Biochemist: Much of this site is strand and loop, with polar backbone groups beside hydrophobic side chains. How does a binder satisfy the first while covering the second? The target is a SPOR domain-containing protein from Nocardia, and the binder is a 94-residue minibinder.

Target: MIKGVLIAESLVAGAKIEAIPLTLTGVYRVAVTDAADYQPPVWTIMYFDADDANADTLAERFADQLDAPGWYVDMHNDTTVYVVFPGKVFRYAIGDPAGRAEAVAYATGVAGVPDTQLWGEGNTPDPALT

Starting binder: MSANFKDLEKIDVNGTPADIYYSEKADATYVLSPDGVLLLTRDAQILRSKKEGDTLTFRYYNKDGELVEKEADKYDDNLFDVLDEIAEDIRERQ

Predicted complex (target, then binder):
């Protein structure tokens, strides 16, 4: 089972995420205190589940639909981390420090993700949202 | 995903399958599920439909500050036109 996080405000105008089963498991409206100038101050964070069989297709859909700069989708199953940027997908095994380092270098160096907004080492929602 | 933030609102979802759309015209996100529609504006407004069968009912303050009610059929080809109108009214009220 894929578990992931989509920020509604991260999608390009006209984006459509349809026809792939995506089950919302949590939705939170949050005020972001470290938002970059190119990011809105309030985000809608959507947690989702998806079938492992759809992982690659879903990652490609997000890569086609994400706005720039500063946005990404992270999702994982029991073995694999997927980090999706506009036009780019990283895949690495859970616990692989080289794979993570490569994706982080892209996030901060190319995608414009603030270094305070990187995905966590674990797979749990932010404790402040529970 | 990580960031420094405060929890403003938890929106109850019940493991609901959903389609997600972003309307450029209205600058709003629509979450369509069996339970109804969430209309999410970029200016932090959330509007949840009230669902009765296939009919969705939205109650909101329009651009003139009047409390209005609009209905849409969940399966109507015009659903997104109704959602766009509602989102634009909410945005123009400010």
């Amino acid at each position: 089972m894929i578990k992931g996080v989509l920020i509604a405000e991260s999608l390009v105008a006209g984006a459509k995420i349809e026809a792939i089963p995506l089950t919302l498991t949590g939705v939170y409206r949050v005020a972001v205190t470290d938002a970059a100038d190119y990011q809105p101050p309030v985000w809608t964070i959507m947690y989702f589940d998806a079938d492992d069989a759809n992982a690659d297709t879903l990652a490609e859909r997000f890569a086609d639909q994400l706005d720039a700069p500063g946005w990404y989708v992270d999702m994982h199953n029991d073995t694999t981390v997927y980090v999706v940027f506009p036009g780019k997908v990283f895949r690495y095994a859970i616990g692989d420090p080289a794979g993570r380092a490569e994706a982080v270098a892209y996030a901060t160096g190319v995608a414009g993700v603030p270094d305070t907004q990187l995905w966590g080492e674990g797979n749990t929602p932010d404790p402040a949202l529970t | 995903m990580s960031a420094n933030f405060k929890d403003l609102e938890k929106i109850d979802v019940n493991g609901t399958p959903a389609d997600i759309y972003y309307s450029e015209k209205a600058d709003a996100t629509y979450v369509l599920s069996p339970d109804g529609v969430l209309l999410l504006t970029r200016d932090a407004q959330i509007l949840r439909s009230k669902k009765e069968g296939d009919t969705l009912t939205f109650r909101y303050y329009n651009k003139d500050g009047e409390l209005v009610e609009k209905e849409a059929d969940k399966y109507d080809d015009n659903l997104f036109d109704v959602l766009d109108e509602i989102a634009e009214d909410i945005r123009e009220r400010q």

Structural biologist: Every structure and outcome here is computed, and none comes from a binding measurement. The starting binder makes backbone hydrogen bonds through its first two strands and nearby loops. Each candidate is compared with the template, the best design so far. Residues are the binder's unless I assign them to the target.

Biochemist: What about S2K, E9Q and T29S? S2 and E9 make backbone bonds to target L118 and R29, and T29 grazes target A8.

Structural biologist: The candidate scores below the template. It has no reliable placement, so the contacts cannot say which change is responsible.

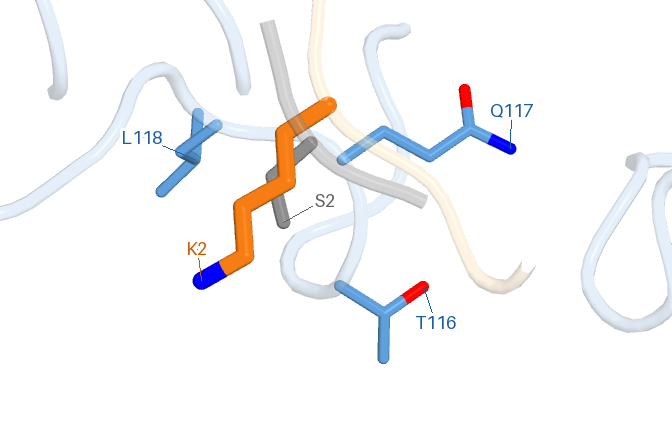
S2K near target T116, Q117 and L118, with the old side chain gray, the new one orange and target residues blue. Dashes in these pictures mark polar contacts in a single prediction; the text follows the consensus of the predictions, so the two can differ.

Biochemist: And the loop changes A3L, R42P and A44L? A3 rests on target W43, R42 brushes target E9 and P40, and A44 just reaches target R29.

Structural biologist: The predicted effect is negative, and the binding geometry is uncertain. Larger side chains may crowd the site, or proline may distort its loop.

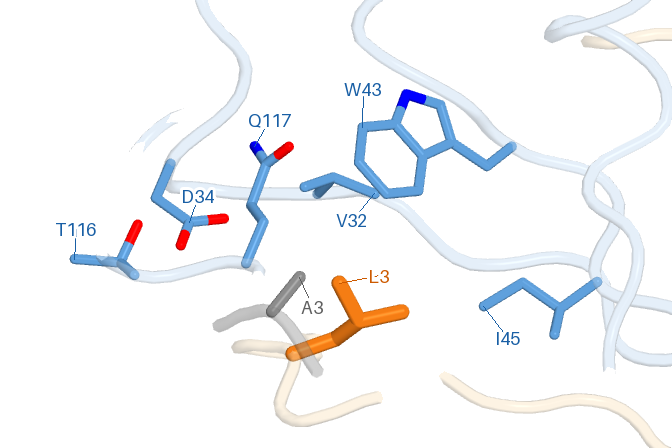
A3L near target V32, D34, W43 and I45.

Biochemist: Suppose we take S2D, T29L and D73S. S2 bonds to target L118, T29 skims target A8, and D73 has no lasting contact.

Structural biologist: It scores level with the template, which stays. L29 packs against target A8, but A3 leaves target W43, and M1 and N4 each lose a backbone hydrogen bond. Gains and losses may cancel.

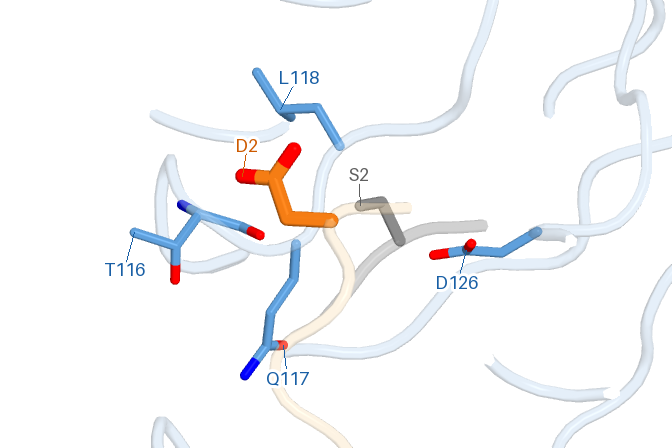
S2D near target T116, Q117, L118 and D126.

Biochemist: What does D43N do alone? This loop aspartate has no steady partner on the target.

Structural biologist: Predicted binding is about the same, and the change is set aside. N43 finds no partner either, which may explain why the charge matters little.

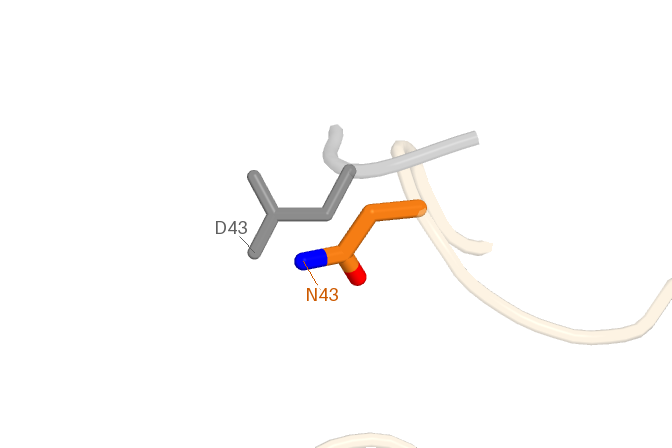
D43N, with no target residue close enough to draw.

Biochemist: Consider F5Y, I11V and L40F. In strand 1, F5 lies against target V30, V32, I45 and L129, and I11 pairs with target V27. In strand 4, L40 grazes target R29 and T44.

Structural biologist: This is computed to be favorable and becomes the template. Y5 keeps target V30, V11 keeps its backbone bond and packing, and F40 reaches target V27 and T44. That added packing might help, but no change is isolated.

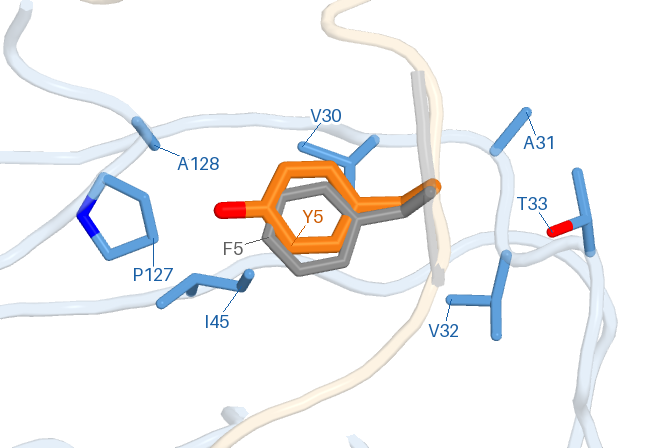
F5Y near target V30, V32 and I45.

Biochemist: How does D43N fare now that D43 lightly touches target R29?

Structural biologist: The predicted effect is neutral, so D43 stays. Asparagine makes the same glancing contact, suggesting that no important salt bridge is at stake.

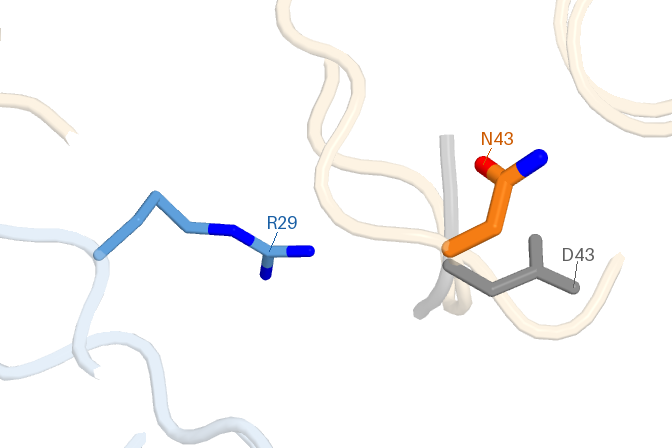
D43N beside target R29.

Biochemist: V31, in strand 3, sits against target L24. What happens with V31W?

Structural biologist: Predicted binding is far weaker, and the binder has no dependable position. The indole probably needs more room than this hydrophobic contact offers.

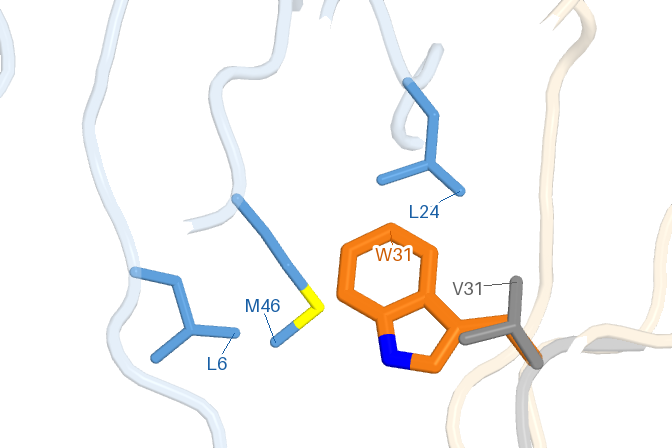
V31W near target L6, L24 and M46.

Biochemist: Take V13T, D19I and E24V. V13 contacts target T25 and V27, and E24 contacts target A13. D19 bonds to the backbone of target A19, close to the like charge of target E18.

Structural biologist: The candidate scores far below the template, with no trustworthy arrangement. Any relief from charge repulsion may be outweighed by removing D19's hydrogen-bonding group or making position 13 polar.

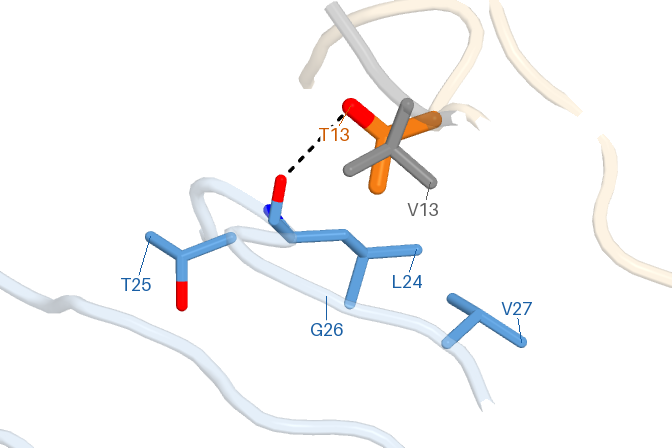
V13T near target L24, T25, G26 and V27.

Biochemist: What of K10F, V11G and Y21L? K10 lies on target Y28, V11 pairs with target V27, and Y21 covers target K16 and E18, hydrogen bonding to the latter.

Structural biologist: Together they are computed to be strongly unfavorable, and no clear binding mode emerges. Glycine may loosen the strand, and leucine lacks tyrosine's hydroxyl, but the causes cannot be separated.

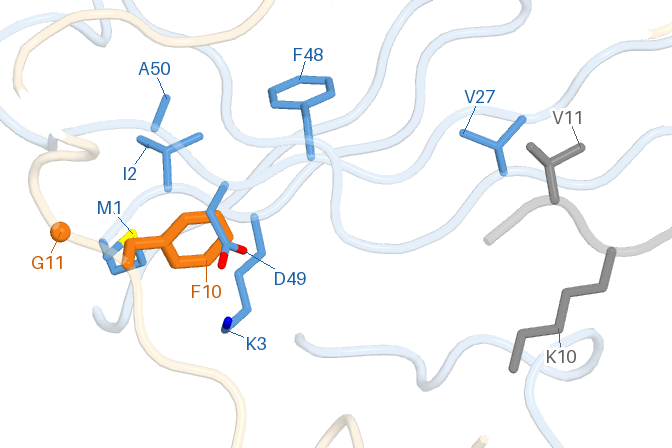
K10F and V11G, laid onto the template's pose, near target K3, V27 and F48.

Biochemist: And E9D, A18T and R42K? E9 pairs with target R29, while A18 pairs with target L22 and touches target L24. R42 skirts target E9, R29 and P40.

Structural biologist: Predicted binding is weaker. D9 adds packing on target R29 and T18 adds a bond to target L22, while K42 has no steady contact. The contacts do not readily explain the decline.

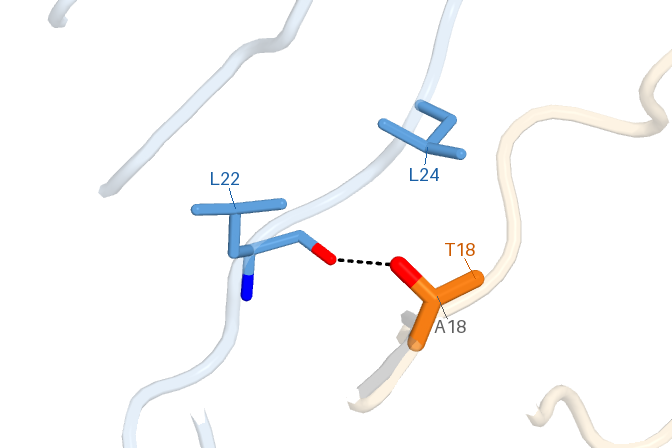
A18T beside target L22 and L24.

Biochemist: What if R42Y alone replaces that lightly touching arginine?

Structural biologist: The predicted effect is negative. Y42 packs against target P41, and D19 loses its bond to target A19. Arginine's reach and charge near target E9 may suit this loop, which would also fit the proline and lysine candidates.

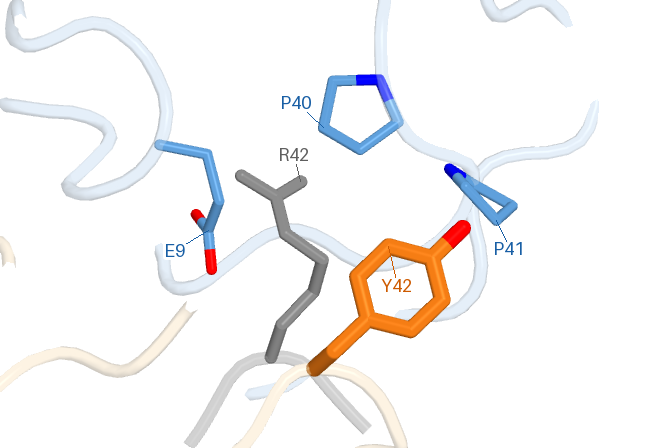
R42Y near target E9, P40 and P41.

Biochemist: How about V11I, G15L and T41P? V11 pairs with target V27, loop residue G15 grazes target T23 and L24, and T41 grazes target R29.

Structural biologist: This scores above the template and replaces it. L15 packs against target L24 and bonds to its backbone, while T16 and P17 engage target T23 and P21. I11 keeps its backbone bond, and P41 still only brushes target R29. A better seated loop is a plausible reason, though the three changes come together.

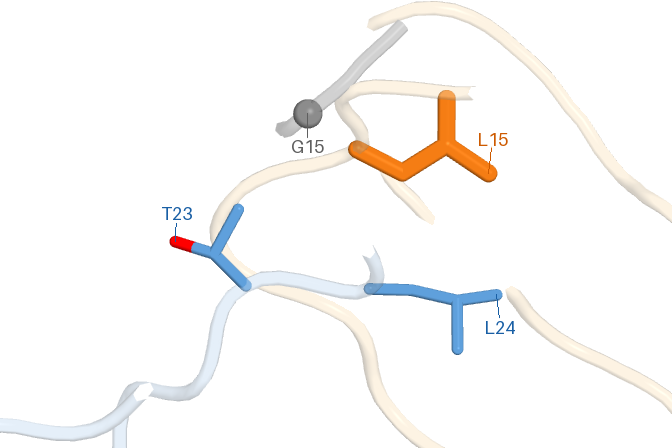
G15L beside target T23 and L24.

Biochemist: What follows from K6I, K10T and T16W? K6 pairs with target A31, K10 rests on target Y28, and T16 hydrogen bonds to target T23.

Structural biologist: Predicted binding hardly moves, so the template stands. I6 adds packing on target T33, and T10 keeps target Y28. W16 gains a backbone bond to target L24 as L15 loses its hold there, apparently an even trade.

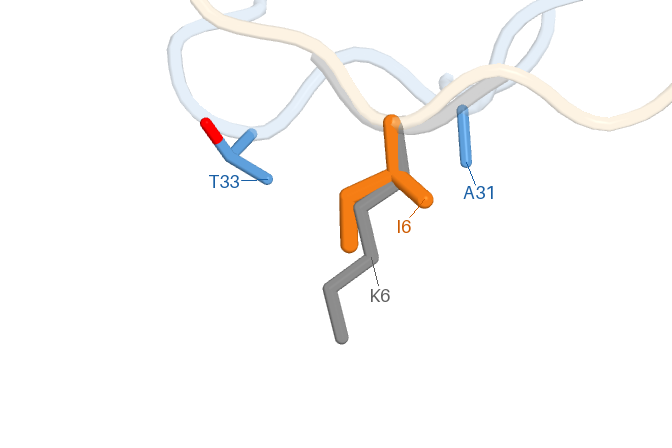
K6I beside target A31 and T33.

Biochemist: And K6E, reversing the charge of the residue paired with target A31?

Structural biologist: It is computed to be neutral, and K6 stays. The backbone bond persists with glutamate, as with isoleucine, so the main chain probably does the work here.

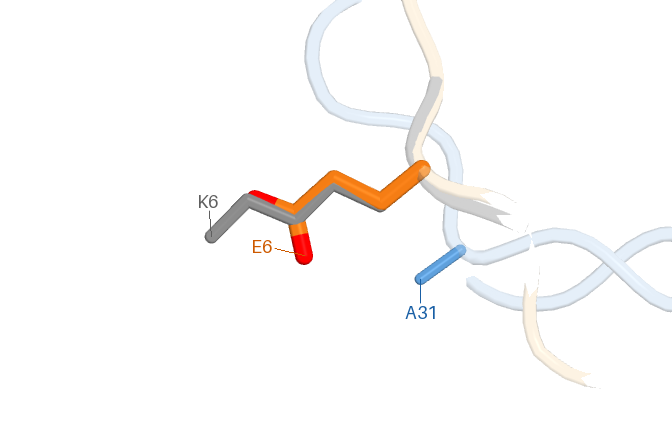
K6E beside target A31.

Biochemist: Consider E9P, D19N and V31R. E9 bonds to the backbone of target R29, D19 to that of target A19, and V31 touches target L24.

Structural biologist: The predicted effect is strongly negative, leaving no credible placement. Proline lacks the backbone NH used in strand pairing, and arginine brings bulk and charge to a hydrophobic contact. Either could be responsible, and D19N cannot be excluded.

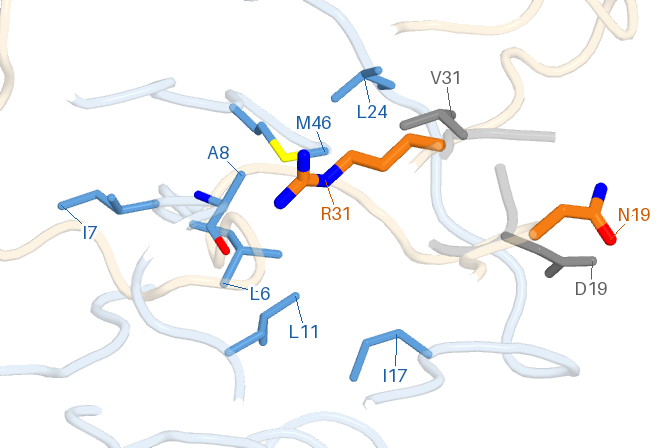
V31R and D19N, laid onto the template's pose, near target L6, I17, L24 and M46.

Biochemist: What does F40L do? The ring currently lies against target V27, T44 and M46.

Structural biologist: Predicted binding is stronger, and the change is kept. L40 retains target T44 and M46. Elsewhere, V13 and P41 gain backbone bonds to target T25 and R29, and D43 meets target V42. The smaller side chain may let the binder settle closer, so the earlier candidate containing L40F may have gained through its other changes.

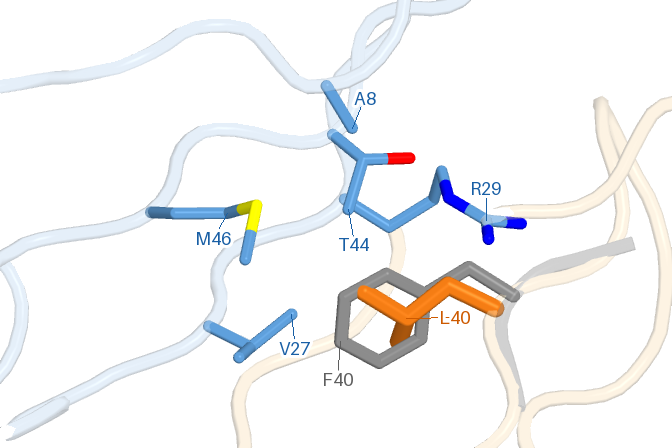
F40L near target V27, R29, T44 and M46.

Biochemist: Which design ranks highest overall?

Structural biologist: That one, which scores far above the start and has a confidently predicted interface. Positions 11 and 40 are back to their starting residues, leaving F5Y, G15L and T41P.

Final binder: MSANYKDLEKIDVNLTPADIYYSEKADATYVLSPDGVLLLPRDAQILRSKKEGDTLTFRYYNKDGELVEKEADKYDDNLFDVLDEIAEDIRERQ

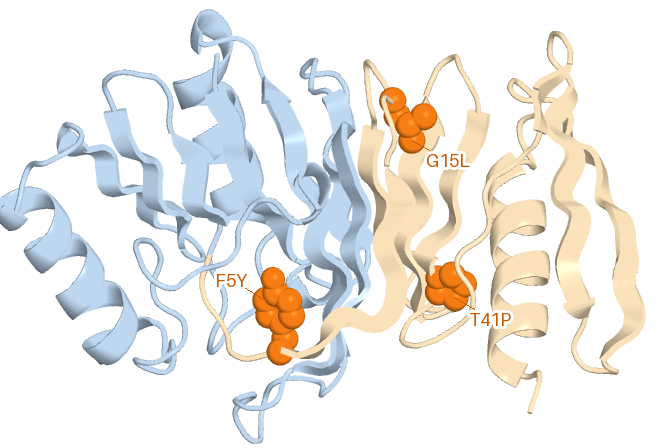
The final complex, with the target pale blue, the binder pale orange and side chains that differ from the start as orange spheres.

Biochemist: So what does this target want from a binder?

Structural biologist: The predictions favor extensive backbone pairing: binder positions 4 to 15 run along the target from T33 to L24, and positions 18 to 22 from target L22 to G14. Position 6 accepts varied side chains. Around that framework, the favored design puts Y5 against target Y28, V30 and V32, Y21 against target K16 and E18, and aliphatic V13, L15 and V31 around target L24. Y5, L15 and P41 are supported only as parts of combined changes.

Single changes favor compact valine over tryptophan at 31, leucine over phenylalanine at 40, and arginine over tyrosine at 42. Above all, the predictions argue against bulk at 31. More tentatively, they discourage proline or glycine in the first strand and the loss of hydrogen-bonding side chains at 19 and 21.